The target was GTP pyrophosphokinase from Halobacteria.

Target sequence: MNDLERAIDIALTAHTGDTDKAGATYIRHPLRLMEQMDSETERIVAVLHDVVEDSEYELEDIEDEFGPDVRDAVDALTKREGEAYIEEFISRCAQNEIARRVKEADIKDNMDLTRLSDVTQETAERQIRYHRALQRLESAKE

Starting minibinder sequence: SMELYRELRRLEAYRQRLADRYNRLILQYIALGGEDQDIFQQSVDVLKEIAEAQKKINAVKAKIAAQ

Backbone model:
């Protein structure tokens, strides 16, 4: 099993039985992100981006299997309890080039209007927060 | 049928115009400081219209697939 196949196996295990906000099988989301990446390291990080947040896998497990660059990018992509979304979490993602590219794709996938279900005030507020996050990520490209 | 494909293209063009309007409203809302409740409400209304258009698109696609 090569590194990308191993990452997909881990993500499948971590996300089995999960659904997204629209009720679709959750694993489709990281796989869509993977297909947007330009390098194998980026693909591995995209597949793993929510594994630490949503499962019992730990950053040490990620480092042992994939090395410190993958671990550091997944760490950047893992939200801490109580942190501010734009000023802390998105800003952290922006400072790791792999995490920045993965988070940008993640936000764009979450904003996809063709997958809207029930539209509430929370839905609308989330869209605004995503637009602000994209502005922050775009400004950090330099 | 040709009528279903025409309807699909019409609905998809309509959804795209709604998506463009939504994006302009959101950029305006953010540029004005994120406190204009009229612009916010307009963006919510457009989101609801997009969701309705998508339901119609999905129904037409299902009819085409059943041919």
């Amino acid at each position: 099993m090569n590194d990308l196949e191993r990452a997909i196996d881990i993500a499948l295990t971590a996300h089995t039985g999960d659904t997204d906000k629209a009720g679709a099988t959750y694993i489709r989301h990281p796989l869509r992100l993977m297909e947007q990446m330009d390098s194998e390291t980026e693909r591995i990080v995209a597949v793993l981006h929510d594994v630490v947040e949503d499962s019992e896998y730990e950053l040490e497990d990620i480092e042992d299997e994939f090395g410190p660059d993958v671990r550091d990018a997944v760490d950047a992509l893992t939200k801490r309890e109580g942190e501010a979304y734009i000023e802390e979490f998105i800003s952290r993602c922006a400072q790791n080039e792999i995490a920045r590219r993965v988070k940008e794709a993640d936000i764009k996938d979450n904003m996809d209007l063709t997958r809207l279900s029930d539209v509430t005030q929370e839905t609308a507020e989330r869209q605004i927060r995503y637009h602000r996050a994209l502005q922050r990520l775009e400004s950090a490209k330099e | 049928s040709m009528e279903l494909y025409r309807e699909l293209r019409r609905l998809e063009a309509y959804r795209q115009r709604l998506a463009d309007r939504y994006n302009r409203l959101i950029l305006q809302y953010i540029a004005l400081g994120g406190e204009d409740q009229d612009i916010f409400q307009q963006s919510v209304d457009v989101l609801k219209e997009i969701a309705e258009a998508q339901k119609k698109i999905n129904a037409v696609k299902a009819k085409i697939a059943a041919q």

All structures and binding effects described here came from computation rather than measurement.

The first step, binder mutation L47→V, was predicted to be strongly unfavorable for binding. In the starting design, L47 on helix 2 rested against the target's L116, V119 and A124, a nonpolar patch where a loop met a helix. With valine, the binder could not be placed reliably on the target. Valine is shorter than leucine and branches next to the backbone, so it probably fell short of the patch. The starting design remained the running best.

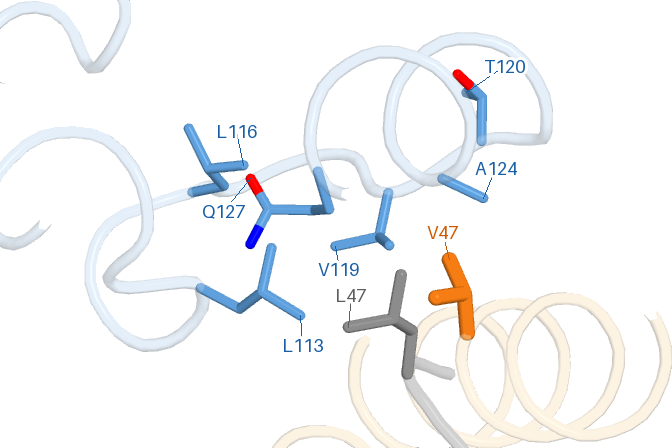
Binder mutation L47→V, with the old side chain in gray, the new one in orange, and target residues including L116, V119 and A124 in blue. Only one of the repeated predictions is pictured each time, with dashes for its possible hydrogen bonds; the discussion ignores those that don't recur across predictions.

Upon E12→Q, the complex was predicted to form about as readily as before. Neither side chain made a lasting contact with the target from this part of binder helix 1, so the lost negative charge probably had little role at the interface. The mutation was not kept.

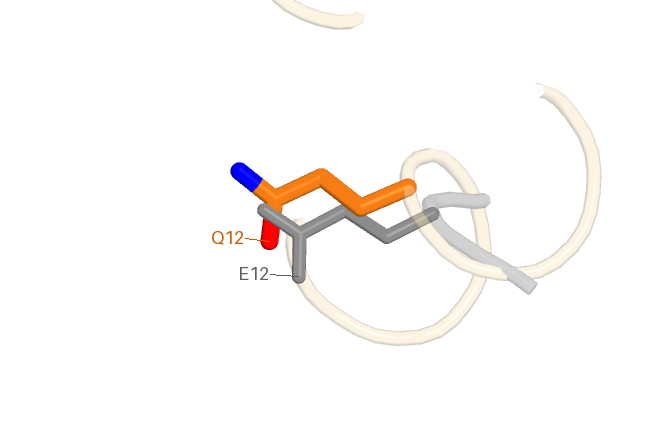
Binder mutation E12→Q, with no target residue near enough to be drawn.

The L27→Q variant, built from the running best, was modelled as neither a stronger nor a weaker binder. L27 on helix 1 only grazed the target's Q135, and glutamine found no regular partner. Such a marginal contact apparently did not need a hydrophobic side chain. L27 stayed.

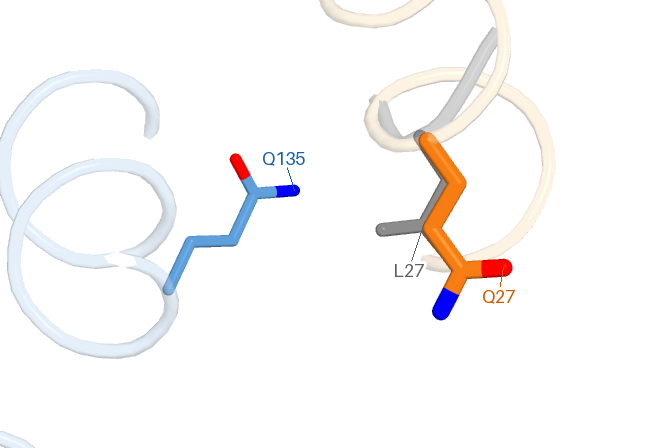
Binder mutation L27→Q beside target residue Q135.

The I30→D variant was expected to bind about as strongly as the running best. I30 on helix 1 lay against the target's R132, and aspartate replaced that packing with a salt bridge to the same residue. Arginine offers both a nonpolar stem and a charged tip, and the two ways of engaging it seemed to be worth about the same. The mutation was not carried forward.

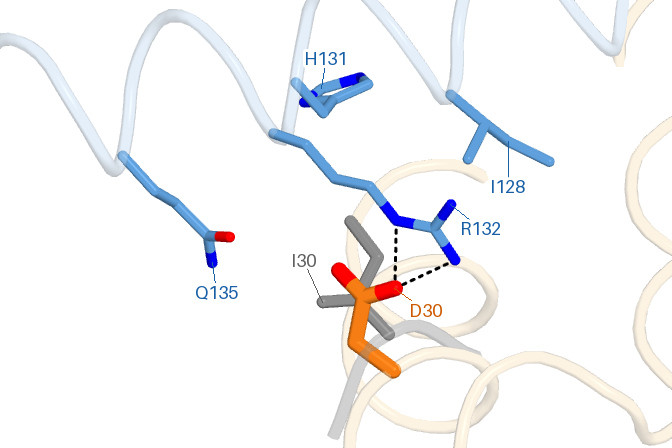
Binder mutation I30→D with target residues I128, H131, R132 and Q135.

G34→D left the binder neither tighter nor looser in the prediction. G34, in the loop between the binder's helices, only brushed the target's R132, whereas aspartate formed a salt bridge with it. Ion pairs exposed to water often yield little, and giving up a flexible loop glycine may have offset any gain. Glycine was retained.

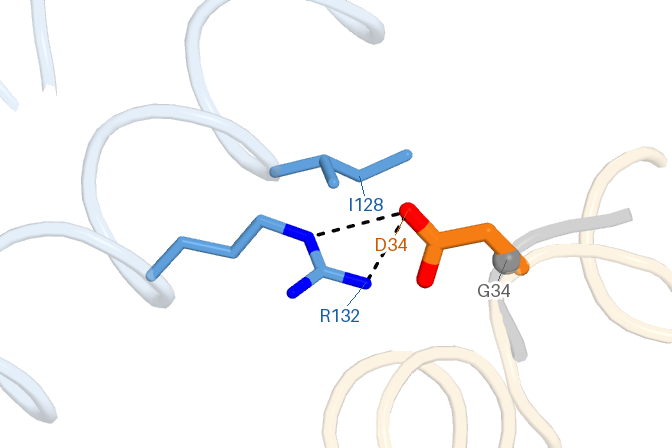
Binder mutation G34→D with target residues I128 and R132.

In the presence of I30→S, computed binding appeared diminished. Where isoleucine had leaned on the target's R132, serine gave no dependable model of the complex. It has neither the nonpolar bulk of isoleucine nor the charge of aspartate, and so plausibly had no good way to engage the arginine. The starting design was still the running best.

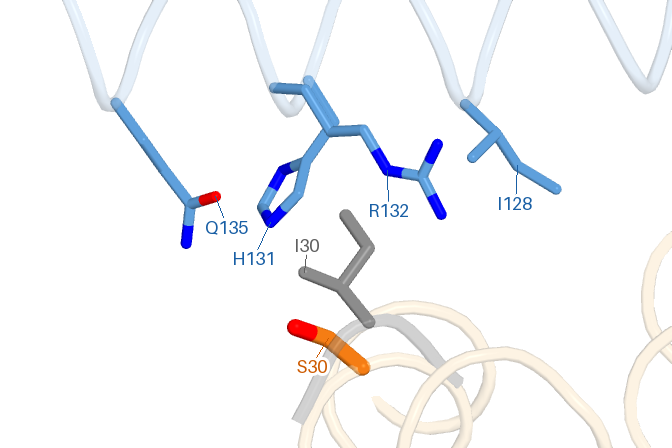
Binder mutation I30→S with target residues I128, H131, R132 and Q135.

I26→V was favorable for predicted binding. Both side chains sat against the target's I128 and H131 from helix 1, while the binder's F40 lost its contact with target I128 after the change. Valine is still hydrophobic but one carbon smaller, which may have let the helices settle together more comfortably, although the contacts alone did not explain the gain. This variant became the running best, and V26 was carried forward.

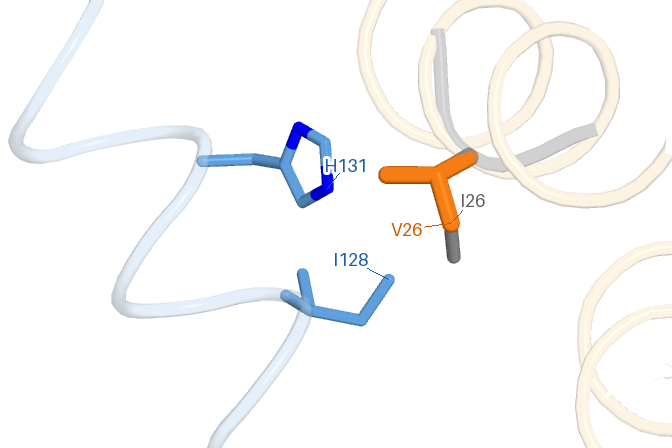
Binder mutation I26→V with target residues I128 and H131.

Upon K48→F, the modelled complex formed less readily than with the running best. K48 on helix 2 lay alongside the target's V119, and phenylalanine did too, so the contacts offered no clear cause. A flexible lysine can lend its nonpolar stem to a valine while keeping its charge in water, which may have suited this spot better than a rigid ring. K48 was kept.

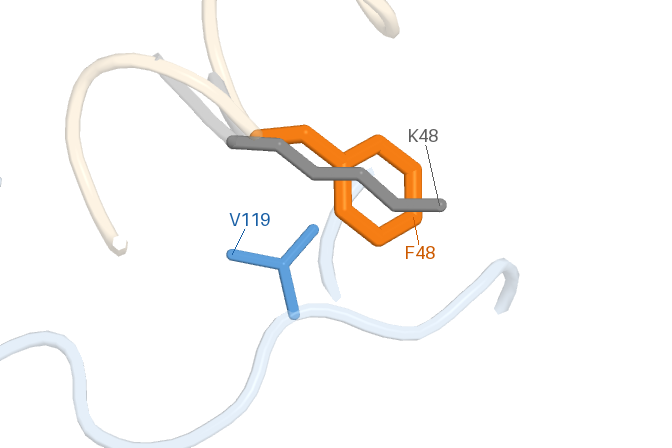
Binder mutation K48→F beside target residue V119.

Built from the running best, the Q54→F variant was predicted to be a much weaker binder. Q54 on helix 2 had rested on the target's T114, and with phenylalanine no convincing bound arrangement emerged. A large ring with no hydrogen-bonding groups was probably a poor match for the end of this target helix. The mutation was dropped.

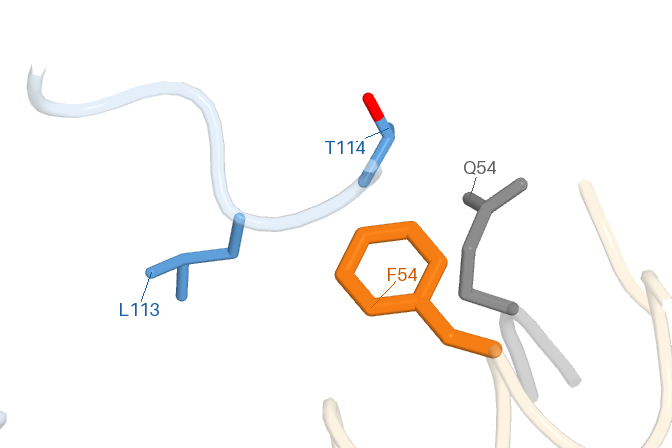
Binder mutation Q54→F with target residues L113 and T114.

The Y29→R variant was computed to bind far less strongly than the running best. Y29 on helix 1 had covered the target's I128, whereas the arginine variant had no well-defined position on the target. Losing an aromatic face over that hydrophobic side chain was a likely cost, and the new positive charge may also have been repelled by the target's nearby R132. Y29 stayed.

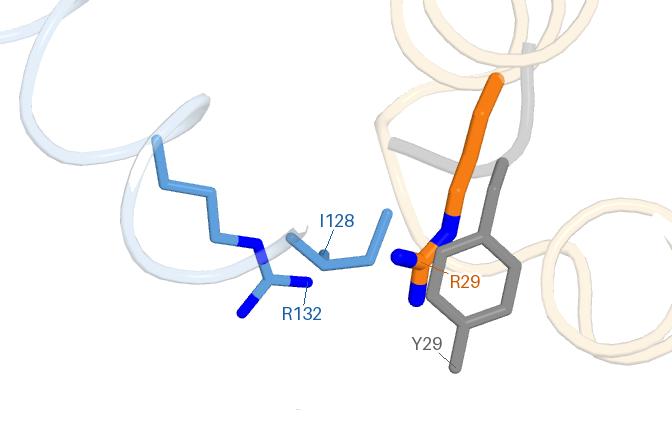
Binder mutation Y29→R with target residues I128 and R132.

I30→T was predicted to make the binder looser than the running best. Isoleucine's contact with the target's R132 disappeared, and threonine made no persistent contact in its place. Threonine branches as isoleucine does, so branching was evidently not enough. Taken with serine and aspartate, this suggested that the position needed either nonpolar reach or a negative charge. I30 was retained.

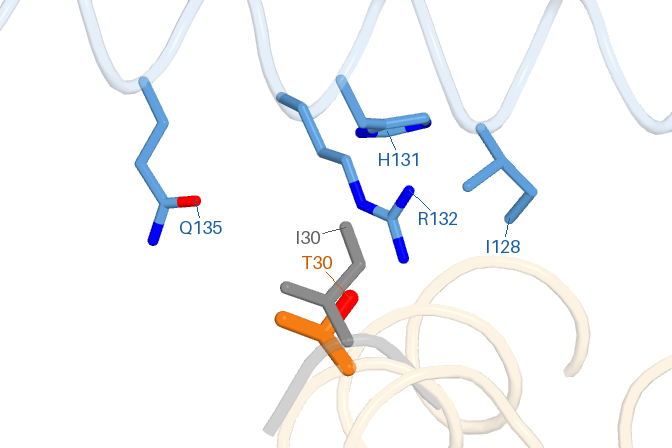
Binder mutation I30→T with target residues I128, H131, R132 and Q135.

With Q54→T, modelled binding appeared essentially unaffected. Glutamine's packing against the target's T114 gave way to glancing contacts with target L113, T114 and L116, and the binder's Y22 picked up a contact with target L113. A small polar residue thus seemed acceptable where phenylalanine had not been, with gains and losses perhaps cancelling. The running best did not change.

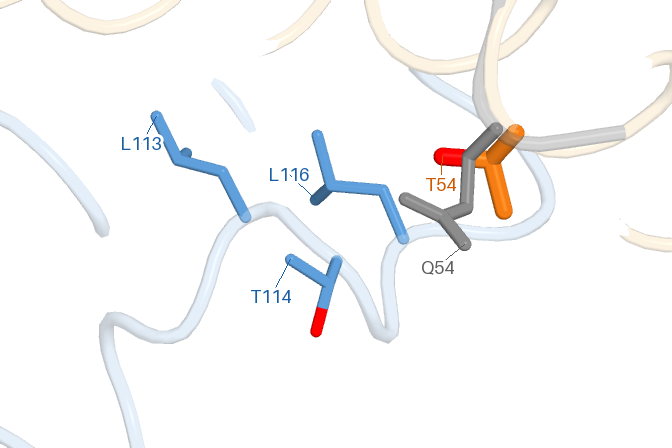
Binder mutation Q54→T with target residues L113, T114 and L116.

L47→P was highly unfavorable for computed binding. Leucine's fit against the target's L116, V119 and A124 was replaced by an uncertain placement of the whole binder. Proline offers less nonpolar reach and cannot donate the backbone hydrogen bond that a helix needs, so it may have distorted helix 2 as well as vacating the patch. It was not kept.

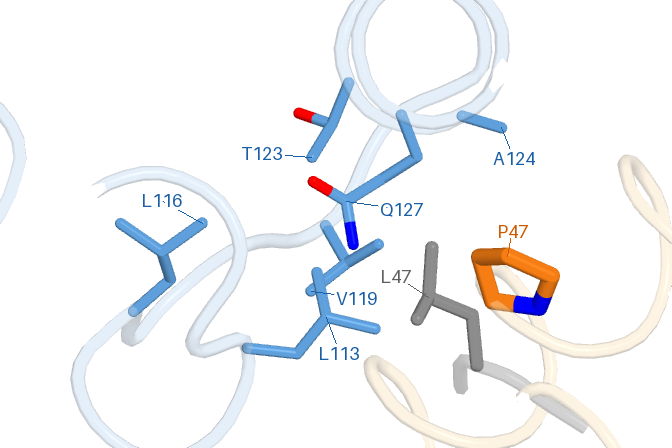
Binder mutation L47→P with target residues including L116, V119 and A124.

Upon L27→Y, the complex was expected to form less readily. Leucine's faint contact with the target's Q135 was lost, and tyrosine made no stable contact of its own. Glutamine had lost the same contact without penalty, so that loss did not explain the result, though the ring's bulk may have mattered. Leucine remained in place.

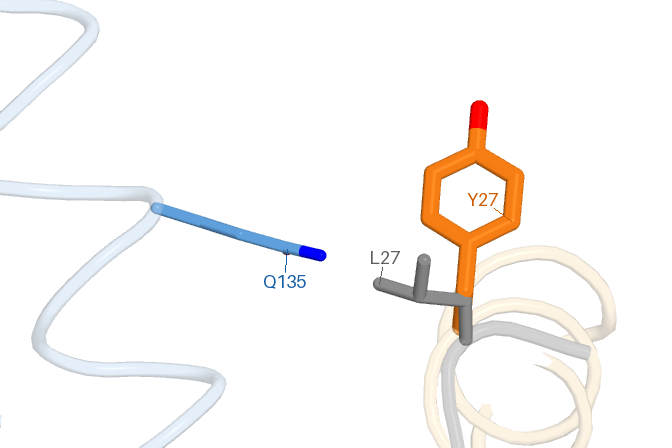
Binder mutation L27→Y beside target residue Q135.

The L47→Y variant, made from the running best, was by far the weaker binder in the prediction. Leucine had nestled among the target's L116, V119 and A124, but tyrosine yielded no trustworthy model of the complex. Its ring and hydroxyl were probably too large and too polar for the patch. With valine also faring badly, the site seemed to select for shape as well as hydrophobicity. L47 was kept.

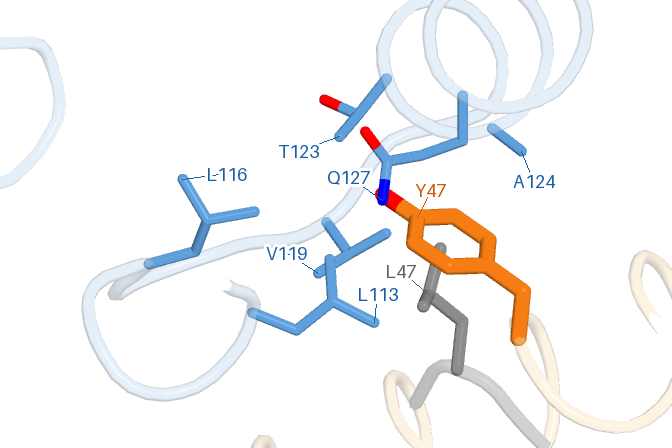
Binder mutation L47→Y with target residues including L116, V119 and A124.

The F40→T variant was predicted to bind much less strongly than the running best. F40 on helix 2 spanned the target's Q121, A124 and E125, while threonine reached only Q121. Elsewhere, binder I50 gained a contact with target L116, and binder I30 lost its contact with target R132. The broad ring probably filled the space above the small alanine and covered the stems of its polar neighbors in a way threonine could not. The mutation was discarded.

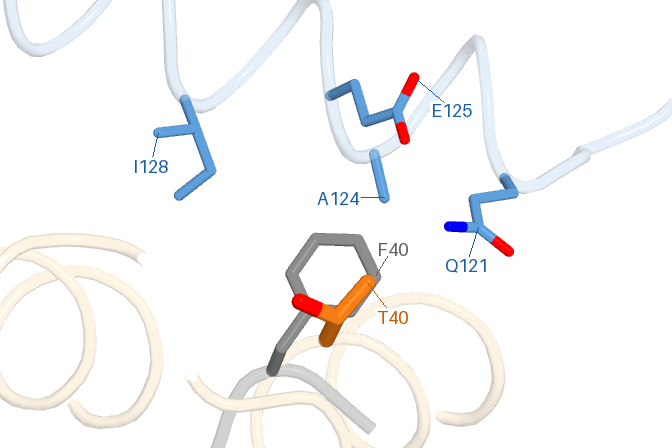
Binder mutation F40→T with target residues Q121, A124, E125 and I128.

Q54→N was predicted to make the binder much tighter than the running best. Asparagine kept glutamine's packing against the target's T114 and added hydrogen bonds to the backbone of target L113 and L116. It carries the same amide on a chain shorter by one methylene, which apparently lined that group up with the backbone where the target helix gave way to a loop. Neither threonine nor phenylalanine had an amide to offer.

The change also spread along the interface. Binder I50 and A51 came to rest on target L116, and binder N23 formed a hydrogen bond with target H131, while binder F40 lost touch with target E125. The variant, carrying V26 and N54, became the running best.

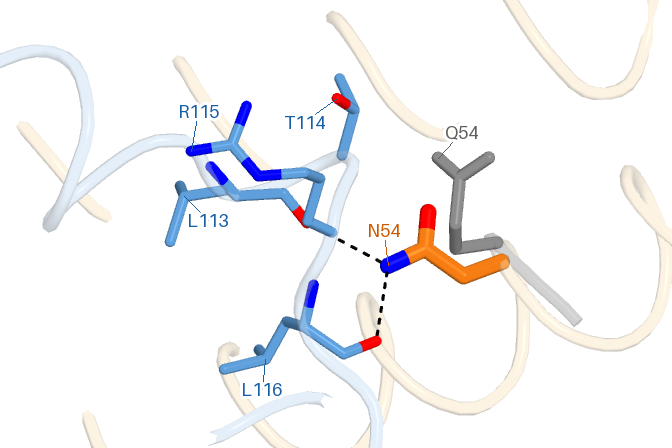
Binder mutation Q54→N with target residues L113, T114, R115 and L116.

In the presence of Y22→T, predicted binding appeared about unchanged. Y22 on helix 1 had lain against the target's Q127, whereas threonine only skimmed target L113. The hydrogen bond from binder N23 to target H131 was lost, but binder I30, F40 and L47 gained contacts with target I128, E125 and T123, respectively. The interface seemed able to adjust to the missing ring. The mutation was not adopted.

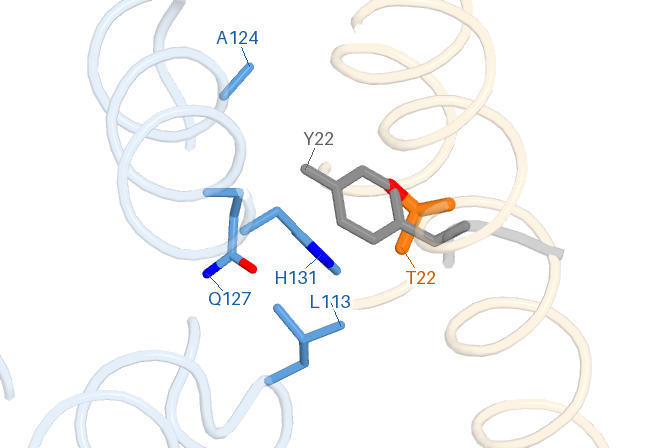
Binder mutation Y22→T with target residues L113, A124, Q127 and H131.

L47→V, now made alongside V26 and N54, was again strongly unfavorable for predicted binding. Leucine had still been seated on the target's L116, V119 and A124, and valine once more left the binder without a reliable placement. The hydrogen bonds from binder N54 apparently could not make up for a poor fit at this patch. The running best stood.

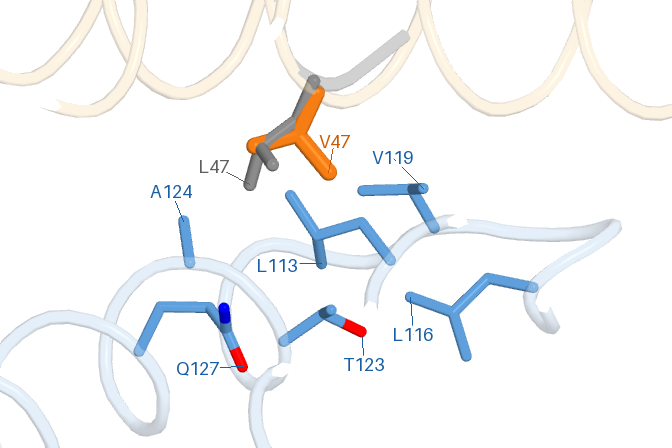
Binder mutation L47→V with target residues including L116, V119, T123 and A124.

The best design overall carried I26→V and Q54→N. It was predicted to bind far better than the starting design, and its interface was modelled with confidence.

Final sequence: SMELYRELRRLEAYRQRLADRYNRLVLQYIALGGEDQDIFQQSVDVLKEIAEANKKINAVKAKIAAQ

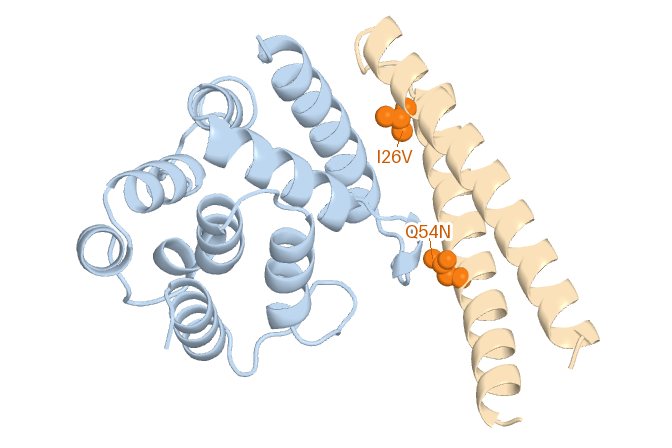
The whole final complex, with the target in pale blue, the binder in pale orange, and the side chains changed by I26→V and Q54→N as orange spheres.

The predictions favored a binder that covered the target's nonpolar patches with closely fitting side chains. On the binder, that meant leucine at 47 against target L116, V119 and A124, phenylalanine at 40 over target Q121 and A124, and tyrosine at 29 on target I128. They also favored a short amide, asparagine, at binder position 54 to hydrogen-bond with the target backbone at L113 and L116, and valine over isoleucine at binder position 26, facing target I128 and H131. Binder position 30 accepted either isoleucine or aspartate against target R132.

The predictions argued against shorter, bulkier or helix-breaking residues at binder position 47, threonine at 40, arginine at 29, small uncharged polar residues at 30, and the aromatic rings tried at 27, 48 and 54. New salt bridges to target R132 brought no predicted gain, and glutamine at binder position 12 or 27 and threonine at 22 were merely tolerated.